Target, signal recognition particle 19 kDa protein: MITVWPQYLDKNLSLNEGRKVSKEIAVEEPKLQDIEKALKRLNLPYSTQKERSYPGKWYEKSGRILVESDKPKLELLKEISLKLQEIKQ

Starting minibinder: SLPDAMEAERLHDELMELLAEAIDVGMKPLEAHRYFKAAVIARNIAINDPKNADIGLSILRRMISIVKKFIEEELKKQ

All structures and binding changes described here were predicted by computation, not observed in experiments.

## Step 1: Glu21Asp

Glu21Asp, in binder helix 1, was predicted to boost binding. The glutamate had made no stable contact with the target, whereas the aspartate formed salt bridges with target Arg52 and Arg64, probably because the shorter side chain positioned its charge better. Although binder Glu17 lost a hydrogen bond to target Thr3, the variant became the incumbent.

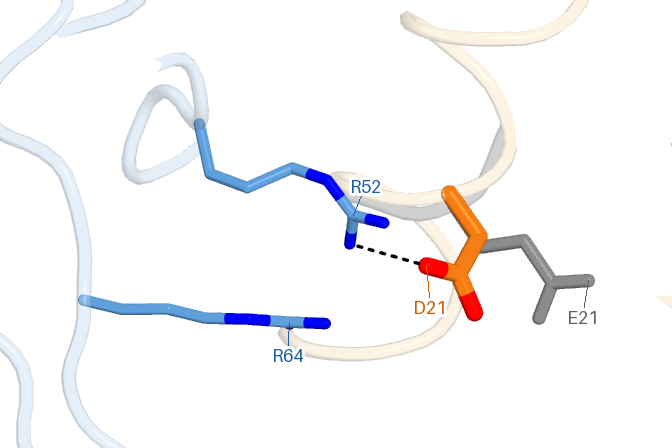
Glu21Asp with target Arg52 and Arg64, showing the old side chain in gray, the new one in orange and target residues in blue. Each close-up shows one of several predicted models, with close polar atoms joined by dashes; only those that persist from model to model count as bonds in the text.

## Step 2: Phe36His

Phe36His, in helix 2, gave a large predicted loss. The phenylalanine had rested against target Glu17, Tyr54, Pro55 and Gly56, and with histidine no reliable complex was obtained. The smaller, more polar ring may have covered this patch poorly.

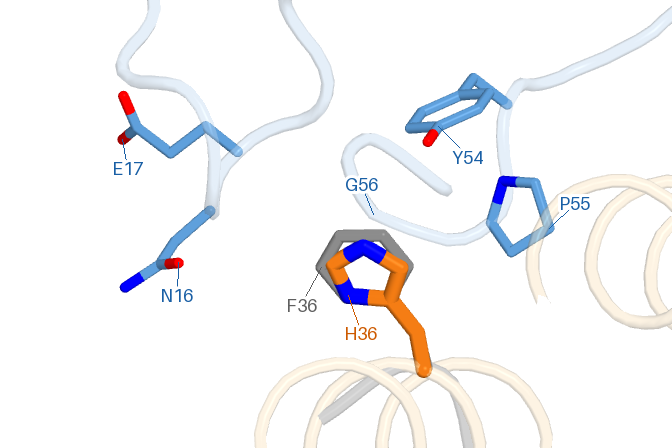
Phe36His with target Glu17, Tyr54, Pro55 and Gly56.

## Step 3: Asp13Leu

The helix 1 variant Asp13Leu was expected to be a much weaker binder. Its placement on the target was uncertain, but an uncharged leucine could not have kept the aspartate's salt bridges to target Lys20 and Lys73.

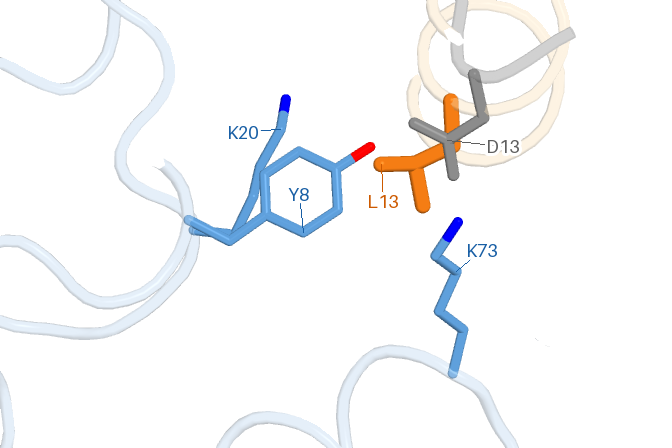
Asp13Leu with target Tyr8, Lys20 and Lys73.

## Step 4: Phe36Tyr

Phe36Tyr was predicted to diminish binding. Tyrosine still met target Pro55 and Gly56 and added a hydrogen bond to the backbone of target Asn16, but gave up the packing against target Glu17 and Tyr54. Meanwhile, binder Glu17 regained its hydrogen bond to target Thr3 and lost its links to Trp5 and Arg64. Accommodating the hydroxyl apparently cost more than it returned.

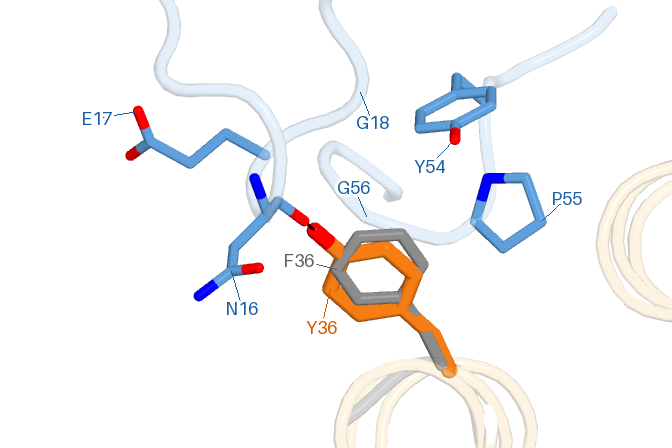
Phe36Tyr with target Asn16, Glu17, Tyr54, Pro55 and Gly56.

## Step 5: His33Ile

His33Ile, in helix 2, left predicted binding essentially unchanged and was not retained. Histidine had contacted target Gly56 and Trp58, while isoleucine reached only Trp58, and binder Leu30 lost its own contact with that tryptophan. The more hydrophobic side chain may have offset the reduced coverage.

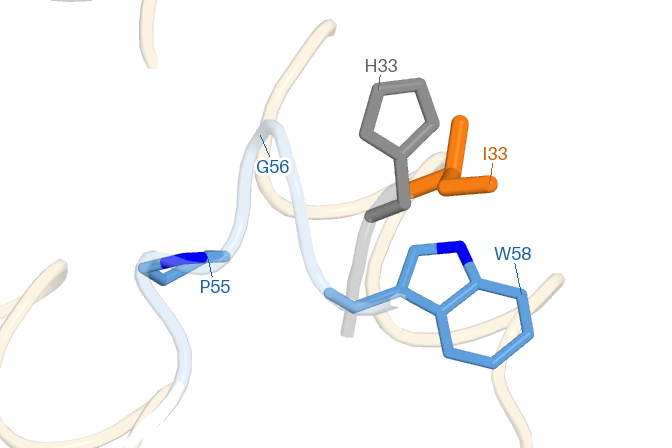
His33Ile with target Pro55, Gly56 and Trp58.

## Step 6: Phe36Met

A large predicted loss followed Phe36Met. The binder could no longer be placed reliably against the target. Since methionine is also nonpolar, the result suggested that the patch around target Tyr54 and Pro55 needed the flat, rigid shape of phenylalanine as well as its hydrophobicity.

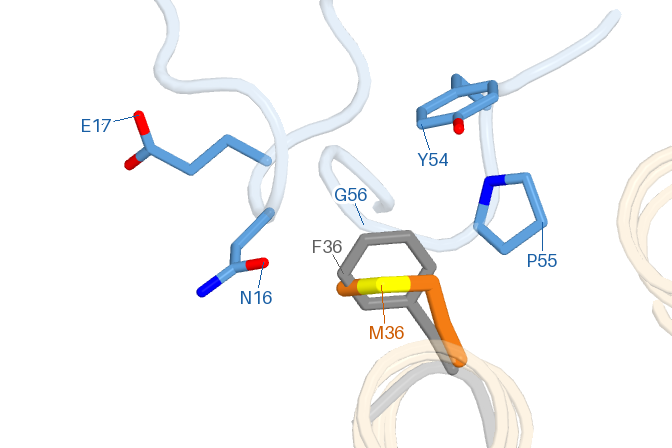
Phe36Met with target Glu17, Tyr54, Pro55 and Gly56.

## Step 7: Arg43Met

Arg43Met, in helix 2, was predicted to diminish binding sharply. The arginine had lain near target Lys20, so removing its positive charge might have relieved a repulsion, yet the variant had no well-defined binding mode. The contacts did not explain this result.

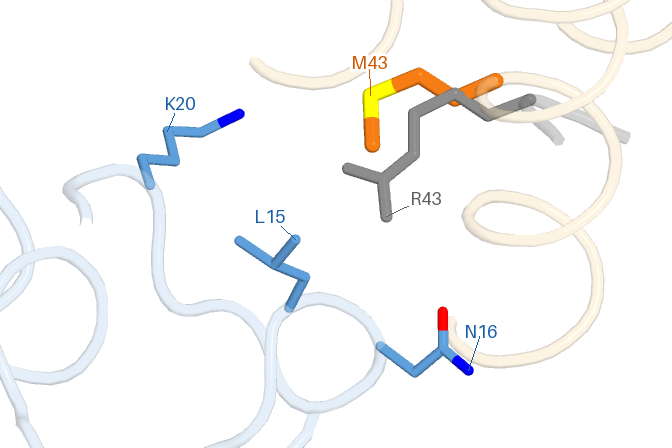
Arg43Met with target Leu15, Asn16 and Lys20.

## Step 8: Phe36Gln

With Phe36Gln, the design was expected to be a far weaker binder. No dependable complex emerged, and a flexible, polar amide was presumably a poor substitute for the ring that had lain across target Tyr54, Pro55 and Gly56.

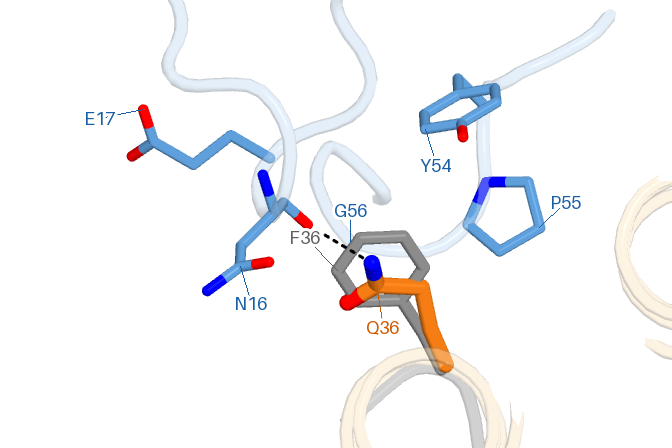
Phe36Gln with target Glu17, Tyr54, Pro55 and Gly56.

## Step 9: Glu17Tyr

Glu17Tyr, in binder helix 1, produced a large predicted loss. The glutamate had touched target Thr3, hydrogen-bonded to Trp5 and formed a salt bridge with Arg64. Tyrosine left the binding geometry unresolved, plausibly because it removed the charge and added bulk at the same site.

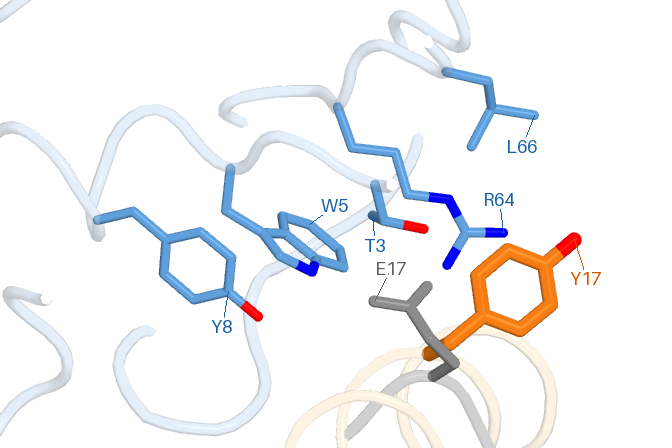
Glu17Tyr with target Thr3, Trp5 and Arg64.

## Step 10: His33Tyr

His33Tyr brought a predicted gain and joined Glu21Asp in the incumbent. Tyrosine lay against target Gly56 and Trp58 just as histidine had, so no new partner accounted for the difference. Its larger aromatic ring may have covered the same surface more fully.

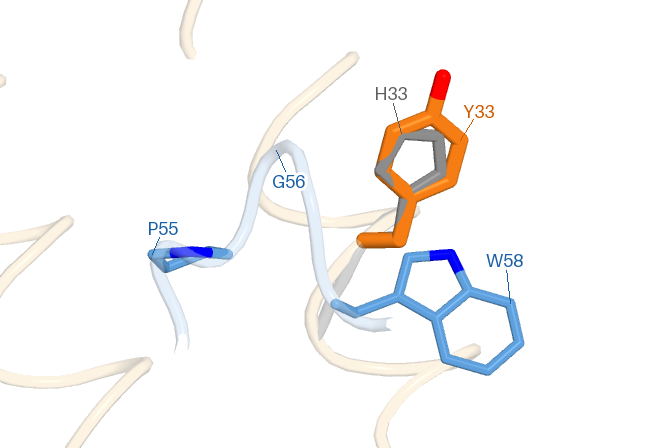
His33Tyr with target Pro55, Gly56 and Trp58.

## Step 11: Pro29Met

Pro29Met, in helix 2, was predicted to diminish binding greatly. Both residues contacted target Trp58, and binder Asp13 even gained packing against target Lys73, so the contacts offered no explanation. One possibility was that proline's constrained backbone helped to set the position of the helix.

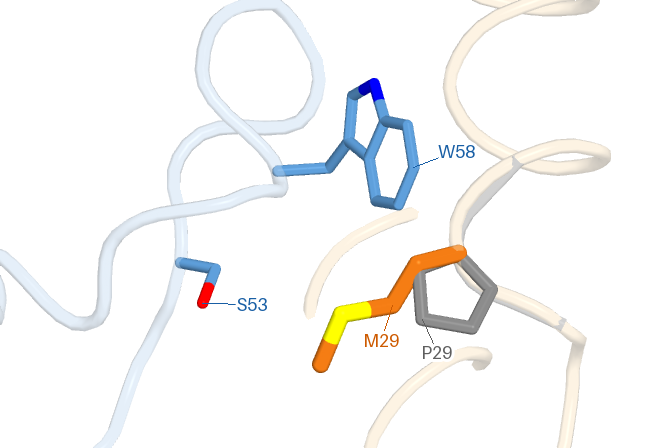
Pro29Met with target Ser53 and Trp58.

## Step 12: Asp24Tyr

Asp24Tyr, in helix 1, yielded a large predicted gain and was carried forward. Tyrosine gave up the salt bridge to target Arg52 but stayed packed against it and extended to target Glu51. Binder Glu17 also exchanged its hydrogen bond to target Trp5 and its salt bridge with Arg64 for a backbone hydrogen bond to Arg64. With binder Asp21 already pairing with target Arg52, a broad ring was probably more useful here than another negative charge.

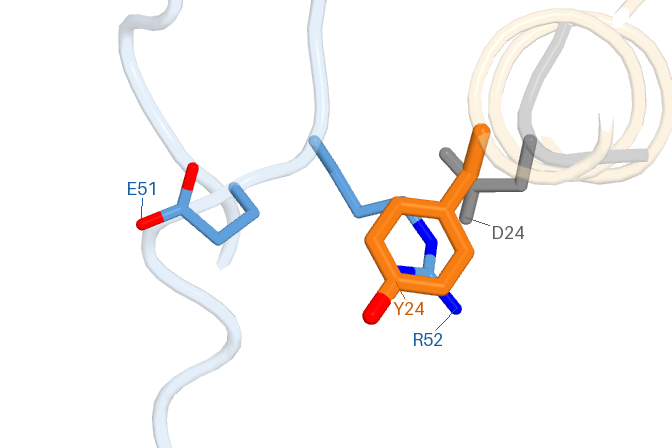
Asp24Tyr with target Glu51 and Arg52.

## Step 13: Ile23Met

The helix 1 variant Ile23Met was expected to be a stronger binder and became the incumbent. Isoleucine had only grazed target Ser53 and Trp58, whereas methionine settled against Ser53 and Pro55. Its longer, unbranched side chain seemed better able to reach this target loop.

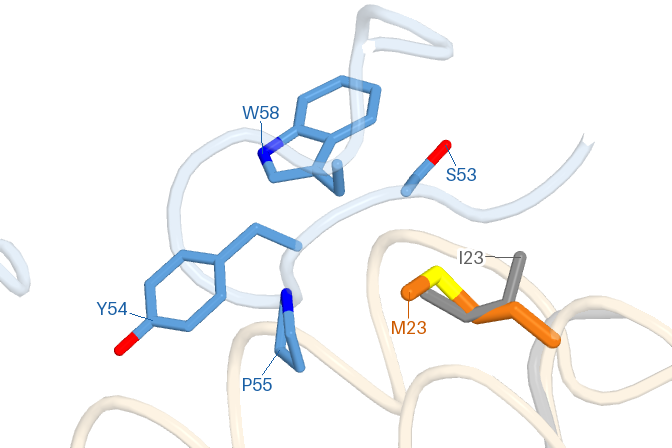
Ile23Met with target Ser53, Tyr54, Pro55 and Trp58.

## Step 14: Asp13Tyr

Asp13Tyr resulted in a predicted loss. The ring lay against target Tyr8, Lys20 and Lys73, but the salt bridges to the lysines disappeared, and binder Tyr24 lost contact with target Glu51. The added packing apparently compensated only partly for the missing charge.

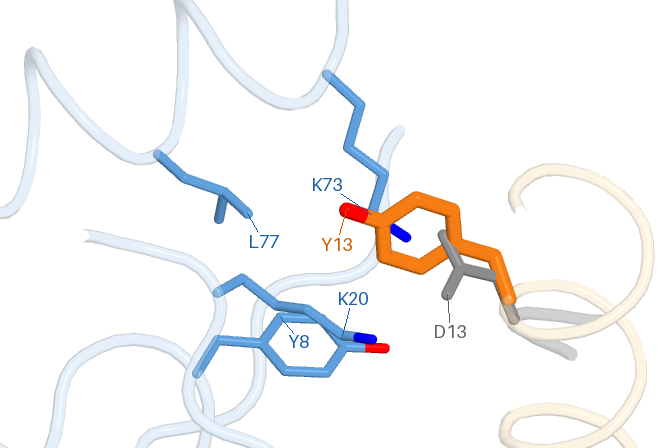
Asp13Tyr with target Tyr8, Lys20 and Lys73.

## Step 15: Asp13Thr

Asp13Thr was predicted to diminish binding severely. Threonine made only marginal contact with target Tyr8, Lys20 and Lys73, supplying neither salt bridges nor substantial packing, which probably explained the size of the loss. Binder Glu17 recovered its hydrogen bond to target Trp5 and its salt bridge with Arg64 in place of the backbone hydrogen bond, but this did not rescue the variant.

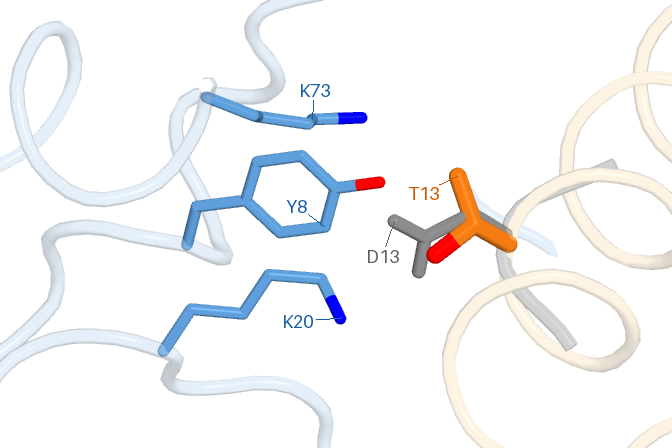
Asp13Thr with target Tyr8, Lys20 and Lys73.

## Step 16: Ile55Lys

Ile55Lys, in binder helix 3, was about neutral for predicted binding, and the incumbent stood. Neither side chain made a lasting contact with the target, consistent with a position outside the interface.

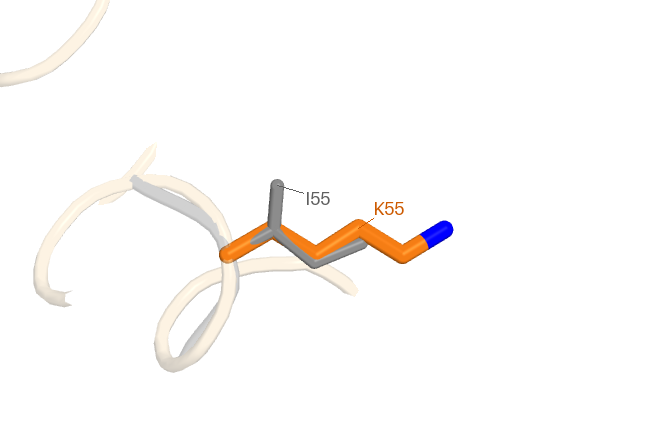
Ile55Lys, with no target residue near enough to be drawn.

## Step 17: Ala20Ile

Ala20Ile, in helix 1, caused a large predicted loss. Alanine had sat against target Trp5, and the isoleucine variant could not be positioned with confidence. The space there was probably too tight for a larger, branched side chain.

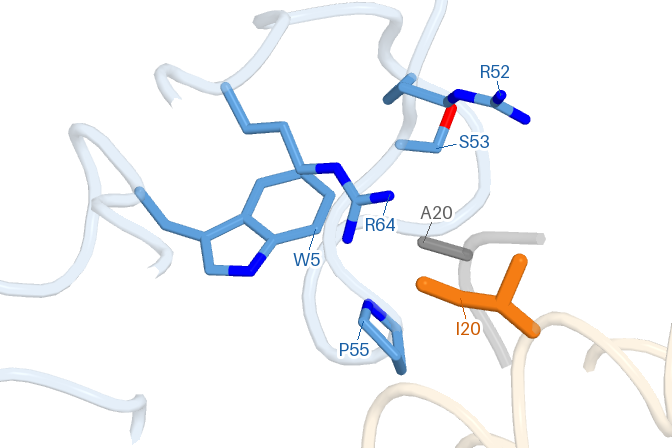
Ala20Ile with target Trp5, Arg52, Pro55 and Arg64.

## Final design and target preferences

The best design, Glu21Asp + Ile23Met + Asp24Tyr + His33Tyr, had a confidently modelled interface and was expected to be a much stronger binder than the starting design.

Final sequence: SLPDAMEAERLHDELMELLADAMYVGMKPLEAYRYFKAAVIARNIAINDPKNADIGLSILRRMISIVKKFIEEELKKQ

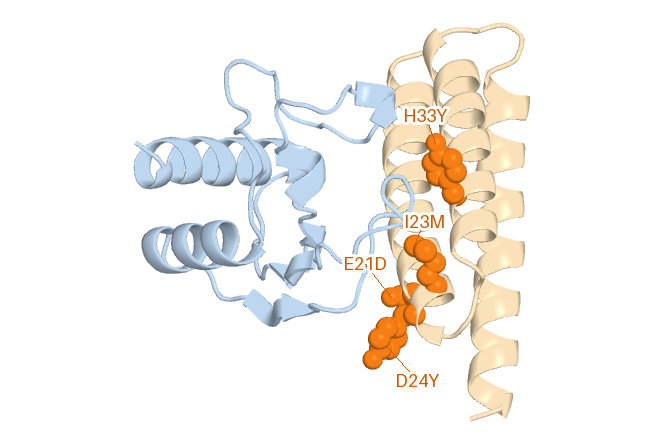
The final complex, with the target in pale blue, the binder in pale orange and side chains that differ from the start as orange spheres.

Along binder helix 1, the predictions favored acidic residues facing the target's basic side chains: Asp13 at Lys20 and Lys73, Asp21 at Arg52 and Arg64, and Glu17 near Thr3 and Arg64. The same helix did best with a small Ala20 against target Trp5, a long nonpolar Met23 against Ser53 and Pro55, and an aromatic Tyr24 over Glu51 and Arg52. On helix 2, they favored Pro29, Tyr33 and Phe36 covering the target loop from Tyr54 to Trp58. Binder Glu9, Met16, Leu19, Leu30, Val40 and Asn44 also made contacts but were not varied.

The predictions argued against removing the charge at binder positions 13, 17 or 43, adding bulk at position 20, or exchanging Pro29 for methionine. They also favored keeping Phe36, where every substitute tried, even tyrosine, gave a predicted loss.